Designing a nanobody against an Actinomycetaceae transposase

The target is a transposase from Actinomycetaceae, possibly a single domain of it. Its sequence is: MSEKKPRKSYTPEFRRDAASIVIDQGVRIVSVAHELGVGEALLGRWVKHERERRQAEETGTPTTAFTC

The binder is a nanobody, which starts as: QVQLQESGGGLVMTGGSLRLSCAVSGRTIFVTIIAWFRQAPGKEREFVSGMRLSTDTTYSADSVKDRFTISRDKTKNTVYLQMNSLKPEDTAVYYCAARDIRRQSSSLGESEFDYWGQGTQVTVSS

Predicted complex (target, then binder):
């Protein structure tokens, strides 16, 4: 059953920041969603997208740490 | 419920360097940006440099971006401002500020920051 929340536009920065709290600080999706007033399913999708983006960076291209 | 404590201010000669520290404590998991502002006597508080913690993206005012570097130590929950090639016009009280994730603004103006430290004085003499 869909959450019945007011429609809200979230910036790309907000989505990435929220996902990063879950990933980097180990806070559960349900807790972050509750604190921010964001649907759990929606936050779960942001977390999944961010994990996939990070994985693609690790496996697709060498780091640029040695630029000259 | 975020506490910010600045340190590292002081007196320095023109051309010298200082490193300011901002220790961040309290309920920090929702802090998204840490930034430095400064206020010289008789002037408005102005943005100096900031960092978005999720990406380590940095922002700097044009007047300082070639001389000041913002960085952090994740293990100490501390943000630094390395100030090089200091000039008398850099003399000001420097404040650390933090933004909560709930504030969804593209602006880095002082009104877009939720928590503030007490400030540390930096004085650059000739």
């Amino acid at each position: 059953m869909s959450e019945k929340k007011p429609r809200k536009s979230y910036t790309p920065e907000f989505r990435r920041d929220a996902a990063s709290i879950v990933i980097d600080q180990g806070v559960r999706i349900v807790s972050v969603a509750h604190e921010l007033g964001v649907g759990e399913a929606l936050l779960g999708r942001w977390v999944k997208h961010e994990r996939e983006r990070r994985q693609a960076e690790e496996t697709g291209t060498p780091t640029t740490a040695f630029t000259c | 419920q975020v506490q910010l404590q600045e340190s590292g201010g002081g007196l320095v000669m023109t051309g010298g360097s200082l490193r300011l520290s901002c220790a961040v404590s309290g309920r920090t998991i929702f802090v998204t940006i840490i930034a430095w502002f400064r206020q010289a006597p008789g002037k408005e508080r102005e943005f100096v440099s900031g960092m978005r913690l999720s990406t380590d993206t940095t922002y700097s005012a044009d007047s300082v971006k070639d001389r000041f570097t913002i960085s952090r130590d994740k293990t100490k929950n501390t943000v630094y401002l390395q100030m090089n090639s200091l000039k008398p016009e850099d003399t000001a009280v420097y404040y650390c500020a933090a933004r909560d994730i709930r504030r969804q603004s593209s602006s880095l103006g002082e009104s877009e920051f939720d928590y503030w430290g007490q400030g540390t004085q930096v004085t650059v003499s000739s």

The site is mostly helical, combining nonpolar target residues (F14, I21, L36) with acidic ones (E13, D17, E35). Numbering runs sequentially along each chain and follows no antibody scheme. All structures and binding outcomes here are computed, and none is measured.

In the binder's CDR1 loop, R27 forms a salt bridge with target E35, while I29, F30 and T32 supply packing. In CDR2, R52 and S54 engage target D17, and T55 touches target R16. CDR3 contributes I101, R102 and Q104. Each candidate is made from and compared with the reference, the best design so far, initially the starting sequence.

I29T/I101E renders the binder far less potent in predicted binding. In the reference, I29 rests against target Q25 and V27, and I101 against target F14, D17, A18 and L36. The candidate cannot be reliably placed on the target. A glutamate among nonpolar residues and beside an aspartate is plausibly costly, though either mutation could contribute.

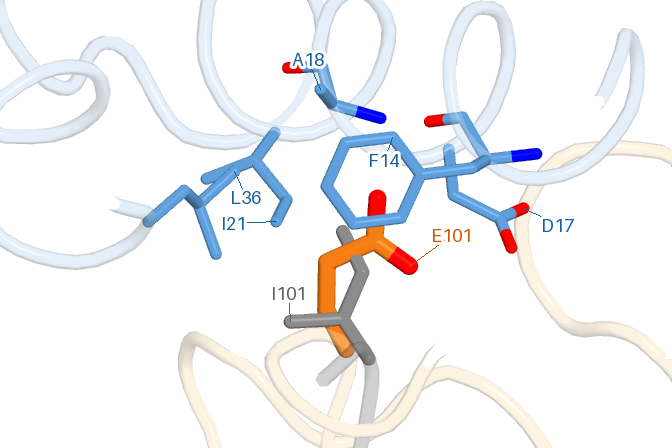
I101E near target F14, D17 and L36, with the old side chain gray, the new one orange and target residues blue. Dashes in these pictures mark polar contacts in a single prediction; a bond that most other predictions lack is treated as absent in the text.

What S54H/I101V does is reduce predicted binding. It replaces a serine that hydrogen-bonds to target D17 and trims a methyl group from binder position 101. With no dependable structure, the new contacts are unknown.

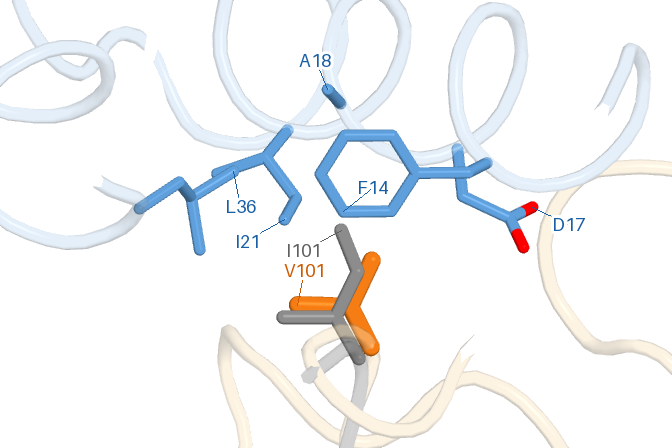
I101V beside target F14, D17 and L36.

The next candidate carries I101V/R102I, and the computed outcome is a steep decline. Binder R102 holds target E35 through a salt bridge and a hydrogen bond to its backbone. The new arrangement is uncertain, but an isoleucine side chain can supply neither, which may add to any cost of the valine.

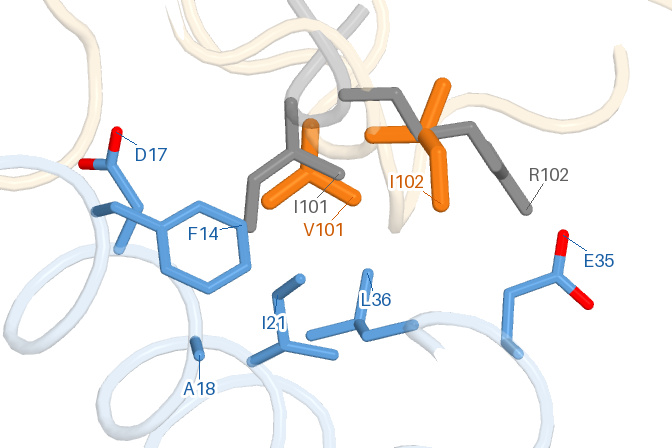
I101V/R102I with target F14, D17, E35 and L36.

T55Y/I101Y leaves the modelled hold on the target much looser. Large rings replace the threonine against target R16 and the isoleucine against target F14 and L36. Crowding is a reasonable guess, although no trustworthy pose emerges to show it.

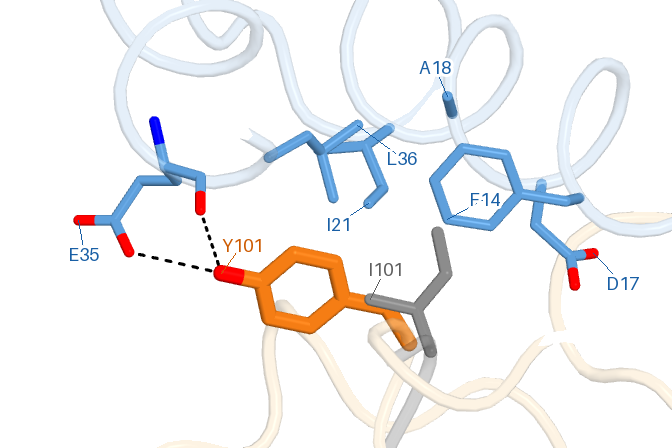
I101Y near target F14, D17 and L36.

R27Y/S54L makes the nanobody a less potent binder in the prediction. Tyrosine lacks the charge that pairs with target E35, and leucine lacks the hydroxyl that bonds to target D17. Either loss could matter, and the candidate's placement is unresolved.

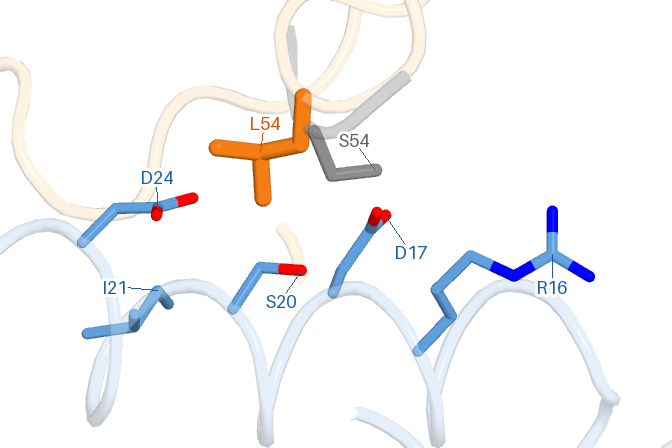
S54L near target D17, S20 and I21.

The effect of T32D/I101P is to reduce expected binding sharply. Both original residues touch target D17. Aspartate could repel it, and proline could distort CDR3, but there is no reliable complex in which to check either idea.

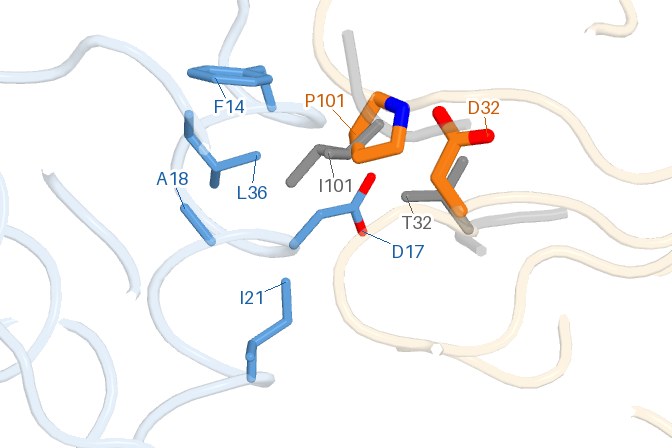
T32D/I101P with target F14, D17 and L36.

I101V is now made alone, and the predicted outcome is a decline. The pose is again uncertain. Valine is shorter than isoleucine, so this reference seems to depend on the longer side chain's reach toward target F14, A18 and L36. This mutation could also account for the decline with S54H/I101V.

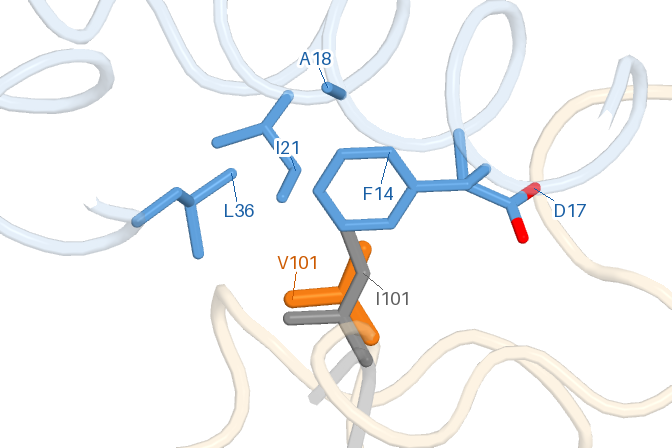
I101V beside target F14, A18 and L36.

T32I/I101Y leaves the computed grip far looser than that of the reference. Both mutations add bulk where the binder meets target D17, and no clear binding mode results. Both candidates with Y101 fare badly, which suggests limited room, although neither isolates it.

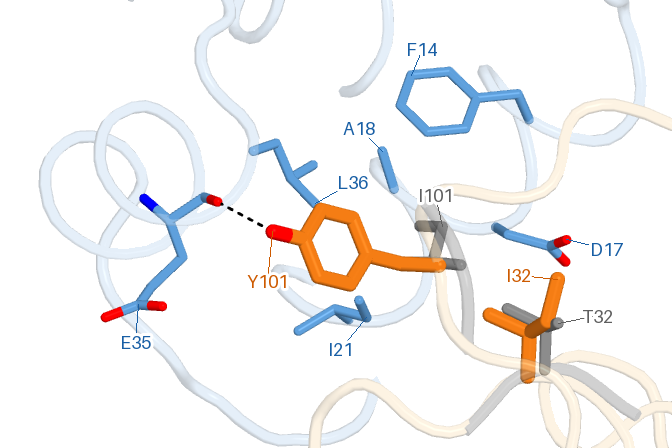
T32I/I101Y with target F14, D17 and L36.

S54Y renders the binder more potent in predicted binding. Serine touches only target D17, whereas tyrosine lies against target S20, I21, D24 and Q25 and hydrogen-bonds to Q25. The ring probably helps by covering more of the helix while still offering a hydroxyl to a polar partner. This candidate becomes the reference.

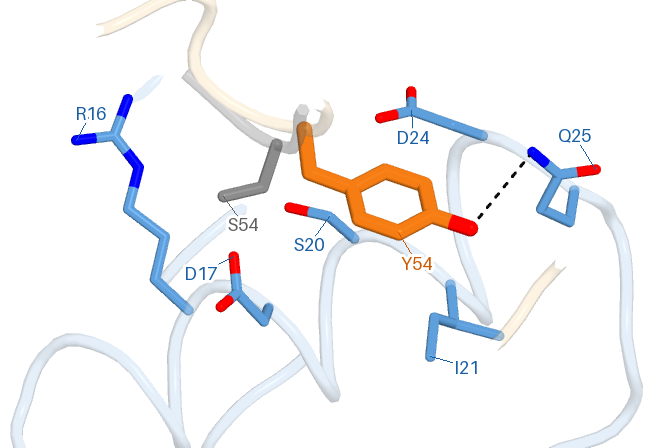
S54Y with target D17, S20, I21, D24 and Q25.

What Y54R/I101R does is greatly reduce modelled binding. It removes the ring just placed against target S20 and I21, and introduces a long, charged side chain where isoleucine meets target F14 and L36. Nearby target D17 apparently offers too little compensation, though the new contacts cannot be established.

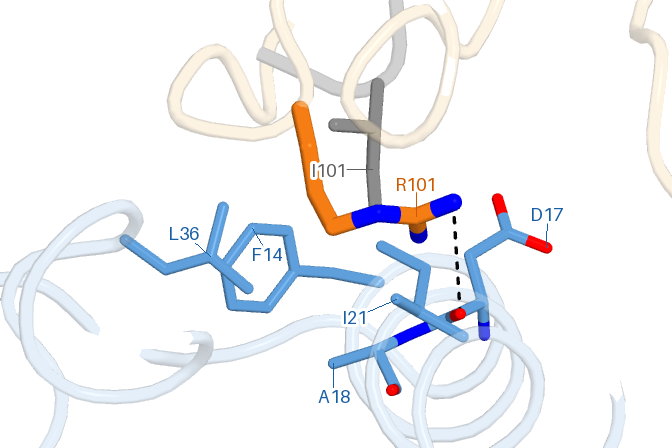
I101R near target F14, D17 and L36.

The binder receives F30Y/E112Q, and the predicted outcome is an improvement. Y30 touches target I21, E35 and L36 just as phenylalanine does, and position 112 in CDR3 has no lasting target contact before or after. Elsewhere, binder R102 gains packing against target E35. These contacts do not clearly explain the gain or assign it to one mutation. Both enter the reference.

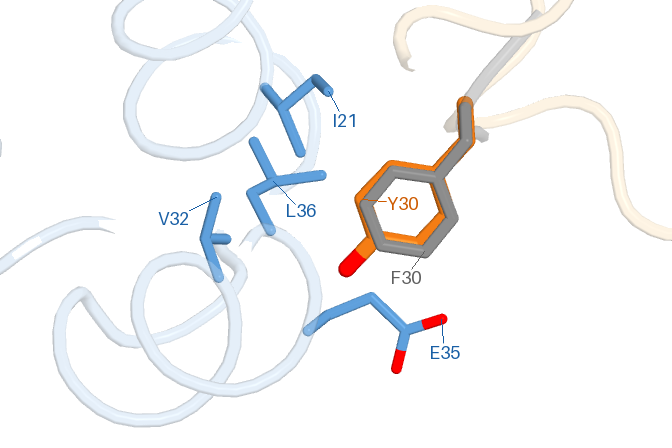
F30Y beside target I21, E35 and L36.

T55D/Q104W leaves the expected hold much looser. D55 adds a salt bridge with target R16, and W104 extends from target F14 to K8, S9 and T11. However, binder R102 loses its hydrogen bond to the backbone of target E35. The bulky tryptophan may shift CDR3, or the aspartate may be costly to strip of water. Added contacts alone do not make a better design.

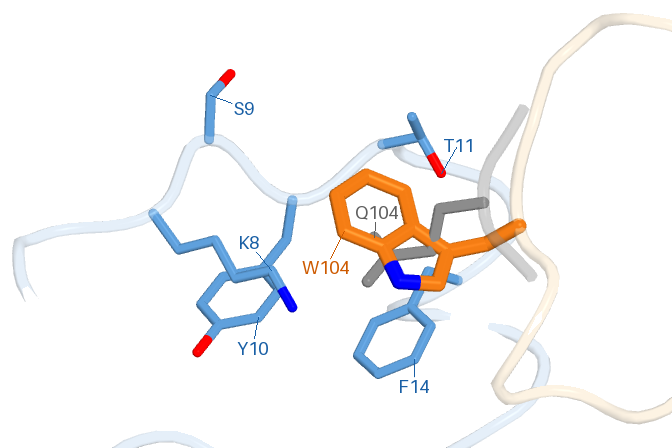
Q104W with target K8, S9, T11 and F14.

I29Q/Y30W makes the binder neither clearly more nor less potent in the prediction. Q29 keeps the contact with target Q25, and W30 adds target V32 to the ring's existing partners. Binder R102 again loses its backbone hydrogen bond, so that loss alone seems insufficient to explain the previous large decline. The reference is unchanged.

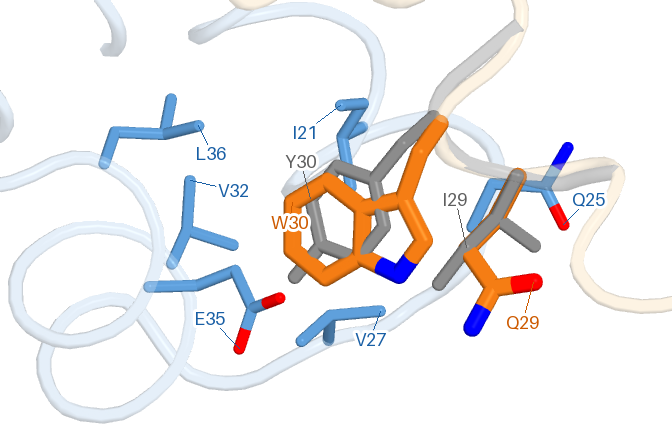
I29Q/Y30W with target I21, Q25, V32 and L36.

What T32S/I101V does is boost predicted binding, and both mutations are carried forward. S32 only grazes target D17, which threonine rests against, while V101 keeps D17 but gives up target F14, A18 and L36. Reduced contact does not explain a gain. Since I101V alone is unfavorable in the starting design, its effect may depend on S32 or on the mutations adopted since, perhaps through a different seating of the loops.

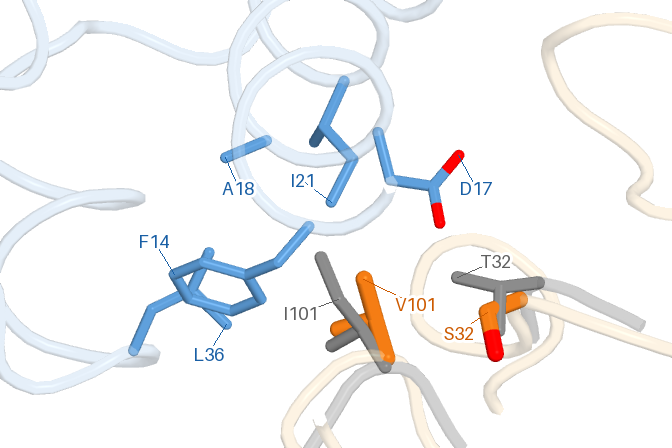
T32S/I101V with target F14, D17, A18 and L36.

The next mutations are Y30F/Q104R, and the computed outcome is a large decline. F30 retains the ring's contacts. In this reference, Q104 lies against target Y10 and F14 and hydrogen-bonds to the backbone of target T11. Arginine keeps that packing but bonds to the backbone of target L36 instead. The redirected bond may be responsible, although the missing hydroxyl at binder position 30 could also matter.

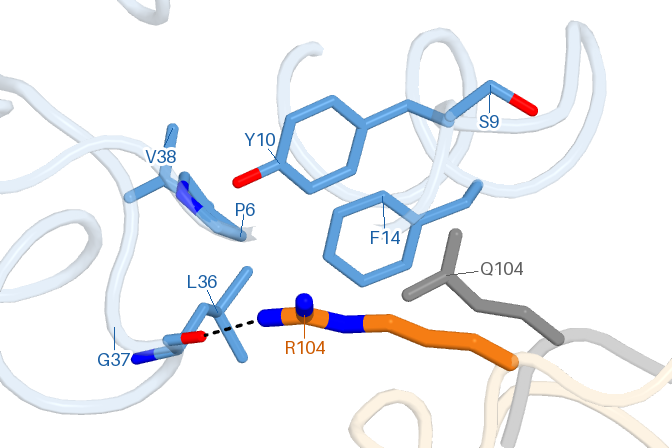
Q104R near target Y10, F14 and L36.

Y54R/Q104G leaves the modelled grip far looser. R54 forms a salt bridge with target D17, but it abandons target I21 and Q25 and sits near the like charge of target R16, which binder T55 no longer touches. G104 merely brushes target T11, losing glutamine's packing and hydrogen bond. Losses in both loops probably outweigh the new salt bridge.

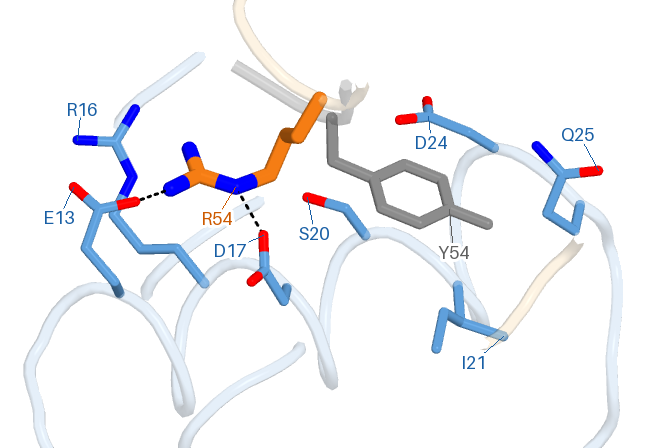
Y54R with target R16, D17, I21 and Q25.

D56G leaves the binder about as potent as the reference in predicted binding. This CDR2 position makes no persistent target contact as either residue, which fits the neutral result. The mutation is not kept.

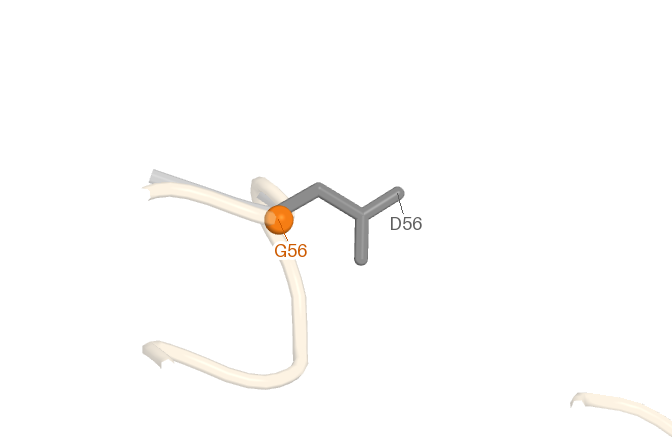
D56G, with no target residue near enough to draw.

The best design overall carries F30Y/T32S/S54Y/I101V/E112Q. It is predicted to bind far better than the start, with a confidently modelled interface. Its sequence is: QVQLQESGGGLVMTGGSLRLSCAVSGRTIYVSIIAWFRQAPGKEREFVSGMRLYTDTTYSADSVKDRFTISRDKTKNTVYLQMNSLKPEDTAVYYCAARDVRRQSSSLGESQFDYWGQGTQVTVSS

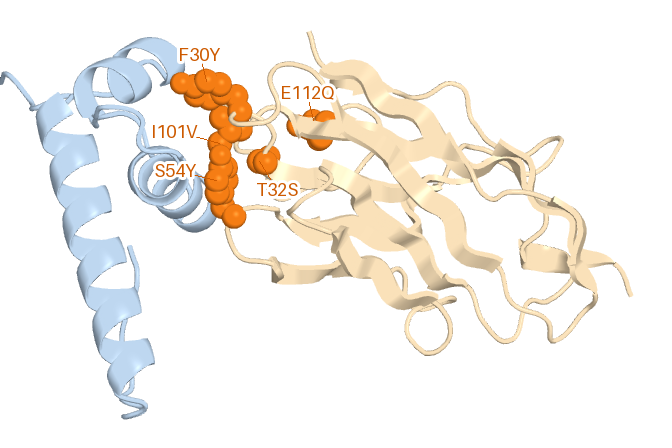
The final complex, with the target pale blue, the binder pale orange and side chains that differ from the start as orange spheres.

The predictions favor a binder that lays aromatic rings on this target's helices and pairs positive charges with its acids. The clearest evidence is for tyrosine at binder position 54, covering target S20 and I21 and bonding to Q25. Binder position 30 holds a ring against target I21, E35 and L36, with tyrosine in the best design and tryptophan apparently tolerated. Binder R27 and R102 pair with target E35, and binder R52, never varied, pairs with target D17. Glutamine at binder position 104 joins packing on target Y10 and F14 with a bond to the T11 backbone.

At binder position 101, the predictions favor a modest, branched, nonpolar side chain: isoleucine at the start, or valine alongside S32 in the best design. They disfavor candidates with a charge, a ring or proline there, and those that put arginine at 54 or replace R27, T55, R102 or Q104. These warnings come from paired mutations, so they apply more firmly to the combinations than to any single residue.